# Nanobody substitutions against a TIGR03809 family protein

The target was a TIGR03809 family protein from Pseudolabrys taiwanensis, possibly a single domain of it.

Target sequence: MVTDPFMAAFSRFSIEASARQWHALAERRVAAYLDMYRSGRWRHYYASQEEFAARMLDVIKVAKAFQQISGGPAPVLPDIQDVFREAA

Starting nanobody, numbered sequentially along the chain: QVQLVQSGGGLVQAGGSLRLSCAASVRISSLKFIGWYRQAPGKQRELVADITSKGKTFYADSGKGRFTISRDNAKNTVYLQMNRLKPEDTAVYYCHAFEDLPFMTDAWGQGTQVTVSS

This is the structural model for those sequences.
């Protein structure tokens, strides 16, 4: 493993830059799901609220994982209780 | 990343018809949904119509009864047939595809101008 401080910093920078790209992609995905939720359009595309919520939660988890690697801002989460309340 | 290539569009007189096409780089059946948005100058982009992988269609009120979305899975192409066009339909029309995979972004076509003269 590289022990040179310059090489270690360079390797970390490369990983963080890649993570920023993936974080940005994941954030756009979260925004797409939020738009479907807020507009009510998710009802046209998904058979159940549970299916929609699961897909949205998957994308939120991915966004958080890349945000933690990259140091970017945390994604804005929808109110999960409202989503599940509608399903009940 | 899904690539979308649009064709069709142009100038037509009110009452006329146009057919928009959107060819996808993946099988249409693998997309959650695919369809069209439009954006007129000074207005927000709005959904026009889309079709799901199972063939379920949705139409916004602005084009309901005049617009028909359809797909040709063999050609990986979706079509928007627009009939009885009105000047209010003048806009840039964008093909849009959505996939459920967490690492995929929305895909957008390049846009095509539709101009309806009175």
């Amino acid at each position: 493993m590289v022990t040179d401080p310059f090489m270690a910093a360079f390797s970390r920078f490369s990983i963080e830059a890649s993570a920023r790209q993936w974080h940005a992609l994941a954030e756009r995905r979260v925004a797409a799901y939020l738009d479907m939720y807020r507009s009510g359009r998710w009802r046209h595309y998904y058979a159940s609220q549970e299916e929609f919520a699961a897909r949205m939660l998957d994308v939120i988890k991915v966004a958080k994982a890349f945000q933690q690697i990259s140091g970017g801002p945390a994604p804005v989460l929808p109110d999960i209780q409202d989503v599940f309340r509608e399903a009940a | 990343q899904v690539q979308l290539v649009q064709s069709g569009g142009g100038l037509v007189q009110a009452g006329g018809s146009l057919r928009l096409s959107c060819a996808a780089s993946v099988r249409i059946s693998s997309l959650k949904f695919i369809g069209w948005y439009r954006q007129a100058p000074g207005k927000q982009r709005e959904l026009v119509a889309d079709i799901t992988s199972k063939g379920k269609t949705f139409y916004a009120d602005s084009g309901k009864g005049r617009f028909t979305i359809s797909r040709d899975n063999a050609k990986n192409t979706v079509y928007l047939q627009m009939n009885r066009l009105k000047p209010e339909d003048t806009a840039v029309y964008y093909c849009h595809a959505f996939e459920d995979l967490p690492f995929m972004t929305d895909a957008w076509g390049q846009g095509t101008q539709v101009t309806v003269s009175s």

All structures and binding outcomes described here were computed rather than measured.

## The CDR loops and the target helices

Round 1 introduced F33A/D100E/L101F, and predicted affinity fell sharply below that of the starting design, the initial reference. Binder Phe33 had rested against target Met36 and Tyr45, binder Asp100 had hydrogen-bonded to target Tyr33 and Tyr46, and the binder's Leu101 backbone had bonded to target Arg29. The variant could not be placed reliably. Losing the Phe33 ring was a plausible cause, though not an isolated one.

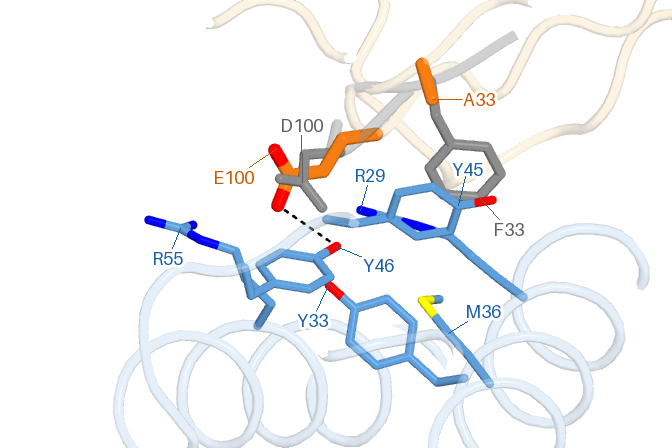
D100E and F33A near target Tyr33, Met36, Tyr45 and Tyr46, with old side chains in gray, new ones in orange and target residues in blue. Here and below, any dashes link polar atoms that lie close in one sampled model; the text follows the consensus of the predictions, so the two can differ.

In round 2, D50G/F98Y was disfavored by the calculation. Glycine gave up the hydrogen bond from binder Asp50 in CDR2 to target Tyr45. In CDR3, Phe98 had lain against target Arg29, Tyr33 and Met36; tyrosine kept Met36 but moved toward Tyr45 and hydrogen-bonded to Tyr46. The pose shifted, and binder Lys32 lost its salt bridge to target Glu51. The new contacts apparently did not repay these losses.

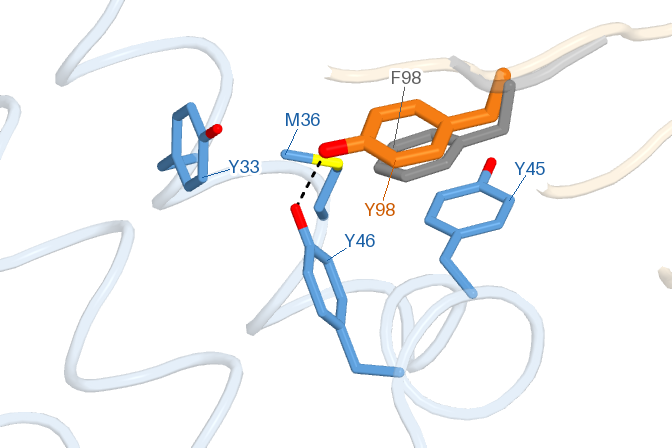
F98Y among target Tyr33, Met36, Tyr45 and Tyr46, with the old binder laid onto the new pose.

The round 3 variant, F98Y/D100G/D106Y, was predicted to bind far more weakly. Its orientation was uncertain, so only the old contacts offered clues. Binder Asp106 had merely grazed target Arg29 and Ala32, whereas glycine at 100 removed a carboxylate that had bonded to target Tyr33 and Tyr46, probably the greater cost.

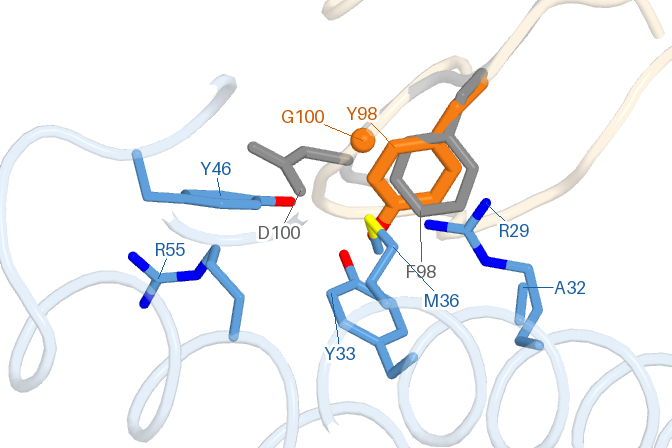
F98Y and D100G near target Arg29, Tyr33, Met36 and Tyr46, with the variant laid onto the earlier pose.

With D100S/L101V in round 4, predicted affinity decreased, and no dependable pose emerged. Serine is shorter than aspartate and uncharged, so it may have failed to reach target Tyr33 and Tyr46. Valine, branched close to the main chain, might also have disturbed the backbone bond from binder position 101 to target Arg29.

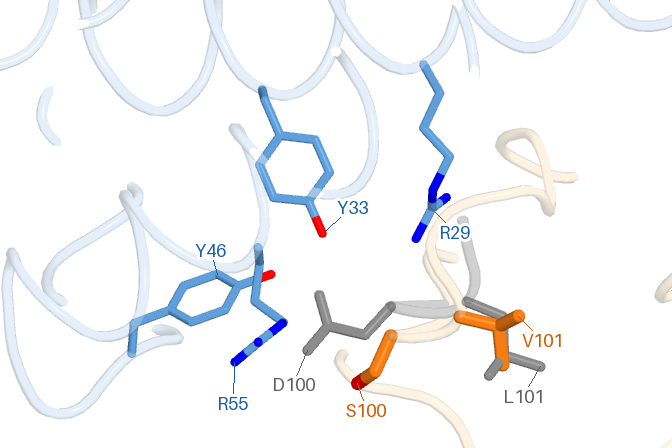
D100S and L101V beside target Arg29, Tyr33, Tyr46 and Arg55.

Round 5 tested F33L/F98L, which the calculation disfavored. Both binder rings had touched target Met36, and each had a target tyrosine alongside. Leucine preserved their hydrophobicity but not their broad, flat faces, and the binder's placement became unclear. This suggested that at least one site needed more than a nonpolar side chain.

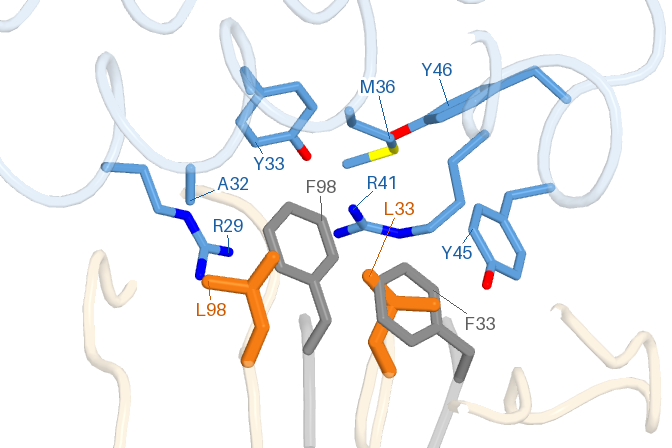
F33L and F98L around target Tyr33, Met36 and Tyr45.

In round 6, F98W/L101F was predicted to bind more tightly and became the reference. Binder Trp98 retained contact with target Arg29, Tyr33 and Met36 and added Ala32. Where Leu101 had offered a backbone bond, Phe101 pressed against target Asp58 and Val62. As the pose shifted, binder Phe103 left Val62, and binder Met104 settled against target Trp22, Leu25 and Ala26. The larger rings probably covered the helices better, although their contributions could not be separated. L101F had also appeared in round 1, so that loss could not simply be blamed on it.

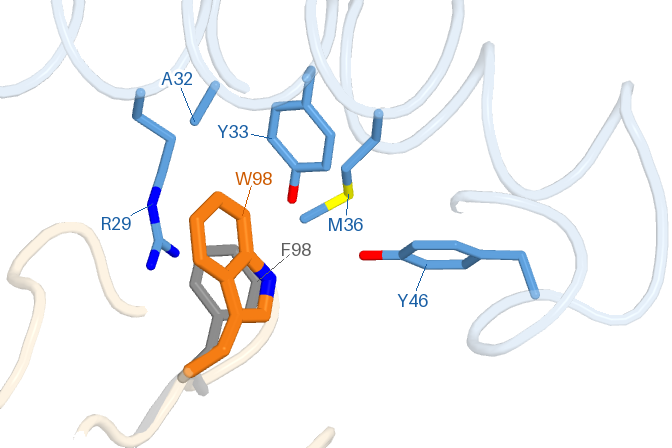
F98W against target Arg29, Ala32, Tyr33 and Met36, with the old binder laid onto the new pose.

## CDR2 and the middle of CDR3

Predicted affinity dropped steeply with D50I/F103S in round 7, and the model settled on no clear arrangement. In the reference, binder Asp50 formed a salt bridge with target Arg41 and a hydrogen bond with Tyr45, neither of which an isoleucine side chain can make. Binder Phe103 only brushed target Arg29, making position 50 the likelier source of the loss.

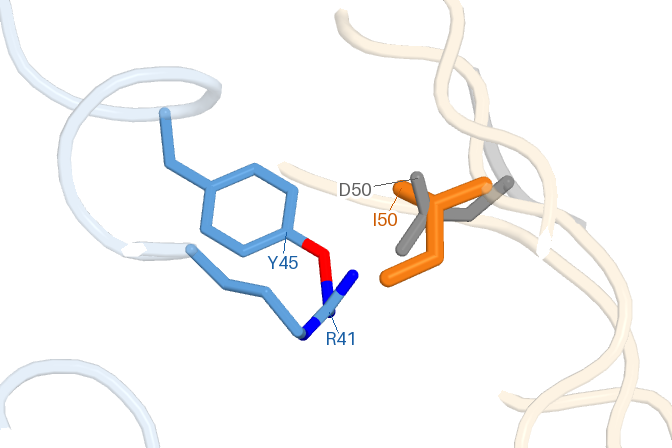
D50I beside target Arg41 and Tyr45, with the variant laid onto the earlier pose.

Round 8, S29I/F103L, left predicted affinity essentially unchanged, and the reference was retained. Binder position 29 in CDR1 made no lasting contact with either side chain. Leu103 bonded to target Arg29 through its backbone, which requires no ring. Elsewhere, binder Phe101 gained target Val59 while binder Lys32 lost its bonds to target Tyr45 and Glu51, so gains and losses may have cancelled.

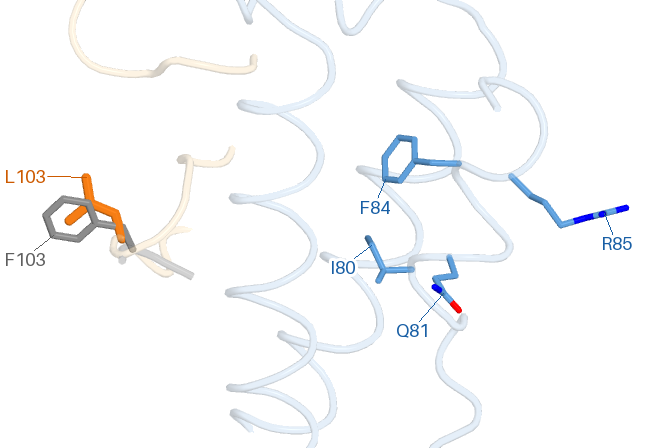
F103L with target Ile80, Gln81, Phe84 and Arg85.

The calculation strongly disfavored W98L/F103L in round 9 and gave no trustworthy pose. Because F103L had been tolerated in the preceding round, suspicion fell on W98L. Leucine probably could not cover the patch of target Arg29, Ala32, Tyr33 and Met36 that the indole had spanned, in keeping with round 5.

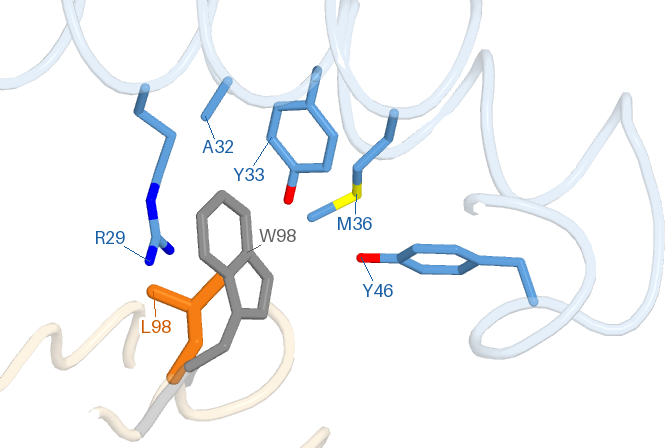
W98L near target Arg29, Ala32, Tyr33 and Met36, with the variant laid onto the earlier pose.

T52H/D100W, in round 10, was predicted to bind much more weakly. Binder Thr52 had fitted against target His44 and Tyr45, while binder Asp100 had sat by target Arg55 and bonded to Tyr33 and Tyr46. Both substitutions added bulk at occupied sites, and tryptophan also removed the carboxylate. Crowding was plausible, but the variant's position was too uncertain to show it.

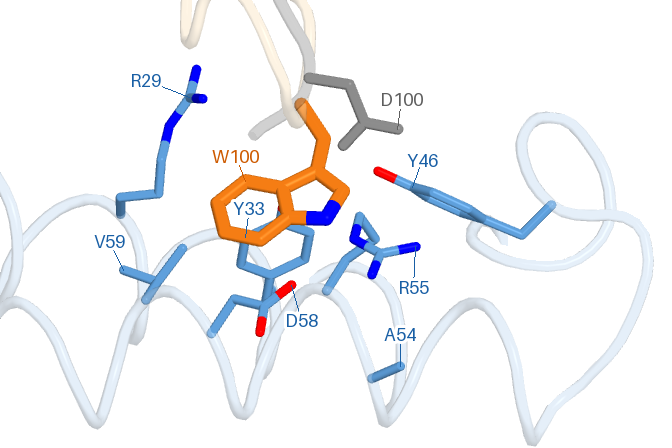
D100W among target Arg29, Tyr33, Tyr46 and Arg55, with the variant laid onto the earlier pose.

## Charged positions in CDR1 and CDR3

Round 11 combined V26I/K32Y/P102N and produced a large decrease in predicted affinity. Binder positions 26 and 102 had no persistent target contacts before or after. Binder Lys32 had engaged target Tyr45, Tyr46 and Glu51, whereas Tyr32 hydrogen-bonded to target Arg55 instead. The pose moved, and binder Asp100 lost its bonds to target Tyr33 and Tyr46. Replacing the proline may also have loosened CDR3.

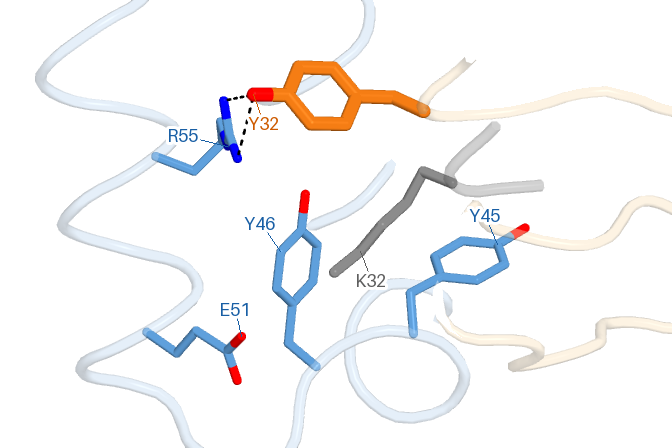
K32Y with target Tyr45, Tyr46, Glu51 and Arg55.

In round 12, E99G/D100E was favored by the calculation and became the reference. Binder position 99 bonded to target Arg29 through its backbone, and glycine preserved that bond. The longer Glu100 kept the hydrogen bonds to target Tyr33 and Tyr46 and added a salt bridge to Arg29, while binder Asp106 lost one to the same arginine. Extra reach, perhaps helped by a flexible neighbor, could explain the gain. With both of its other substitutions now accepted, round 1 pointed more firmly to F33A.

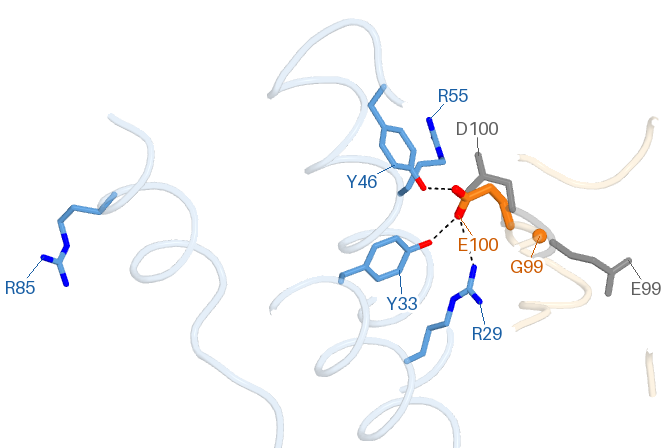
E99G and D100E near target Arg29, Tyr33, Tyr46 and Arg55.

Predicted affinity increased with K32D/K54D/D106E in round 13, and this variant was carried forward. Binder Asp32 traded the lysine's contacts with target Tyr45, Tyr46 and Glu51 for a salt bridge to Arg55. Binder Glu106 reached target Arg28 and formed a salt bridge that the shorter aspartate had not made. Position 54 in CDR2 remained without a stable contact. In the shifted pose, binder Phe58 gained target Arg41 and Tyr45, while binder Trp98 left target Tyr33 and Met36. The added negative charge probably suited this arginine-rich face, though no single substitution could be credited.

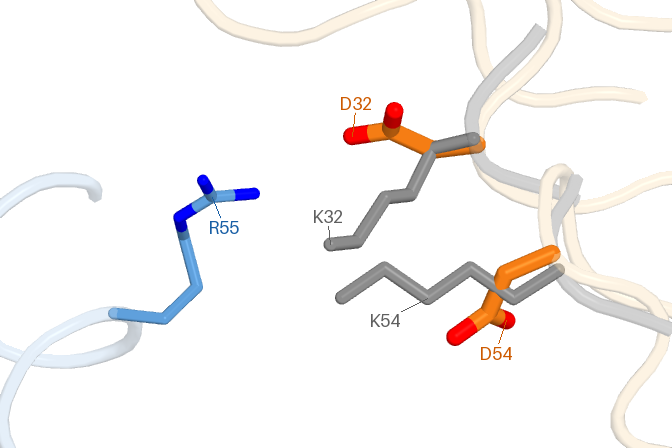
K32D and K54D shown with target Arg55, with the old binder laid onto the new pose.

## The surfaces around target Tyr45 and Val62

Round 14 introduced F33Y/E106V, which was predicted to bind far more weakly and could not be positioned with confidence. Valine removed the charge that had paired binder position 106 with target Arg28. Tyrosine kept the ring at binder position 33, but its hydroxyl may have fitted poorly beside target Met36 and Tyr45. Either change could have been responsible.

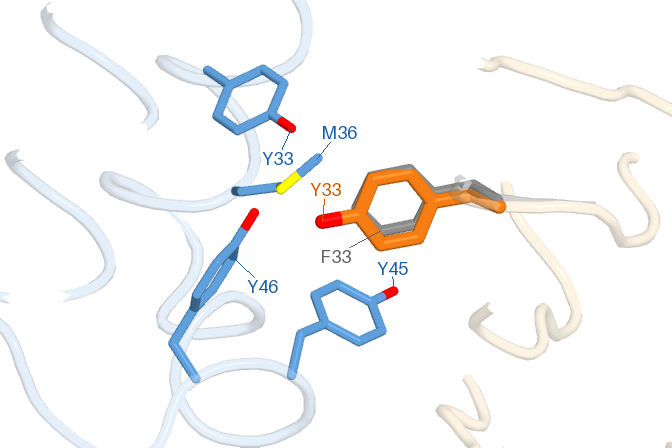
F33Y near target Met36 and Tyr45, with the variant laid onto the earlier pose.

In round 15, F33Q/D50G was heavily disfavored by the calculation. Binder Phe33 and Asp50 had both held target Tyr45, one through ring contact and the other through a hydrogen bond. A flexible amide and a glycine probably undermined both interactions at once, although no reliable pose was available to confirm this.

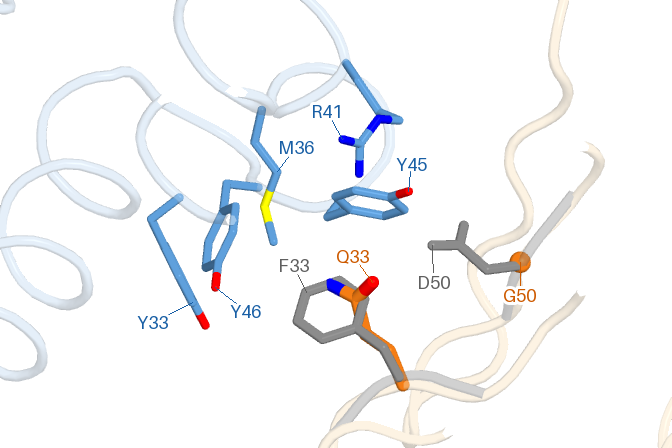
F33Q and D50G around target Met36, Arg41 and Tyr45, with the variant laid onto the earlier pose.

F33V/F58S brought a steep fall in predicted affinity in round 16, again without a well-defined complex. Binder Phe33 had covered target Met36 and Tyr45, and binder Phe58 had lain along target Arg41, His44 and Tyr45. Valine and serine were probably too small to replace these rings.

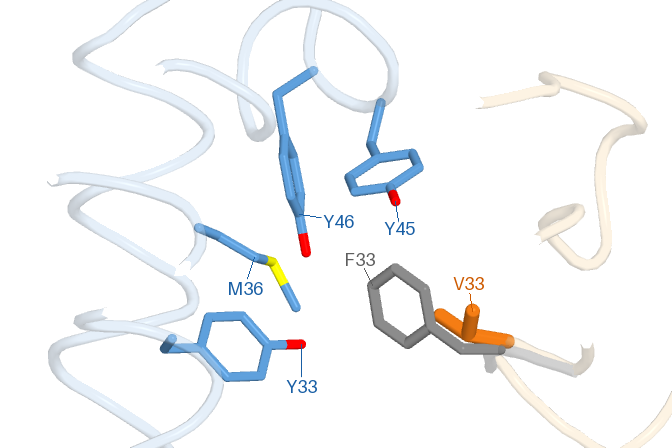
F33V near target Met36 and Tyr45, with the variant laid onto the earlier pose.

Round 17 tested D32F/F101L, and predicted affinity decreased greatly. Binder Phe32 leaned against target Tyr45 and Tyr46 but surrendered the salt bridge to Arg55. Binder Leu101 touched only target Asp58 and Val59, where the ring had also reached Arg29, Arg55 and Val62. Binder Trp98 regained target Tyr33 and Met36, but binder Phe58 lost target Arg41 and Tyr45. The new nonpolar contacts apparently did not compensate.

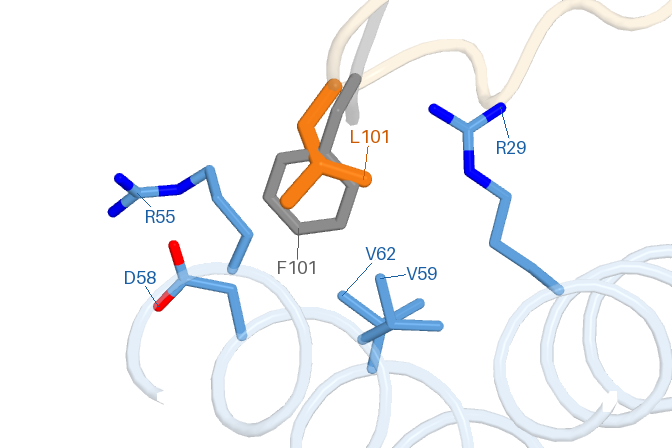
F101L among target Arg29, Arg55, Asp58, Val59 and Val62.

## The interface as a whole

The best design came from round 13 and differed from the start by K32D/K54D/F98W/E99G/D100E/L101F/D106E. It was predicted to bind far more tightly than the starting nanobody, with moderate confidence in the modelled interface.

Final sequence: QVQLVQSGGGLVQAGGSLRLSCAASVRISSLDFIGWYRQAPGKQRELVADITSDGKTFYADSGKGRFTISRDNAKNTVYLQMNRLKPEDTAVYYCHAWGEFPFMTEAWGQGTQVTVSS

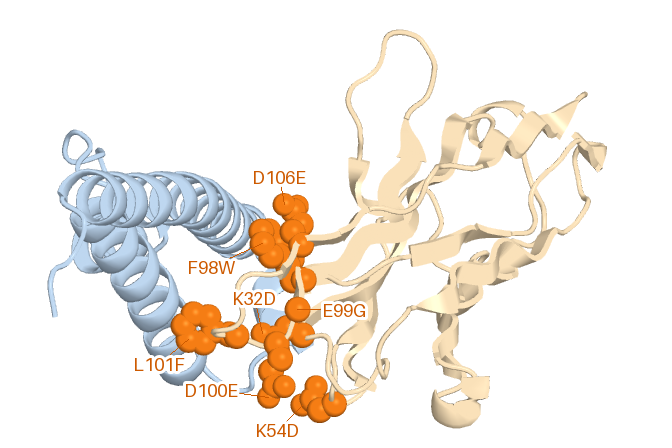
The final complex, with the target in pale blue, the binder in pale orange and side chains that differ from the start as orange spheres.

The predictions favored large hydrophobic side chains in CDR3. Binder Trp98 ended against target Leu25, Arg28, Arg29 and Ala32, Phe101 against a surface including Val59 and Val62, and Met104 against Trp22, Leu25, Ala26 and Phe66. Binder positions 99 and 103 held target Arg29 through their backbones and accepted glycine and leucine, respectively.

Around target Tyr45, the calculations favored keeping binder Phe33, Asp50, Thr52 and Phe58. Every variant that replaced one of them was disfavored, although each carried other substitutions too. Acidic side chains were preferred at binder positions 32 and 106, opposite target Arg55 and Arg28. Variants without an acid at binder position 100 also fared poorly, even though Glu100 was not among the final model's main contacts.

The predictions therefore argued against shrinking the binder's rings at 33, 58, 98 and 101, placing an aromatic residue at 32, or removing the carboxylates at 50, 100 and 106. They favored broad aromatic contact with the target's helices and Tyr45, supported by negative charges within reach of its arginines.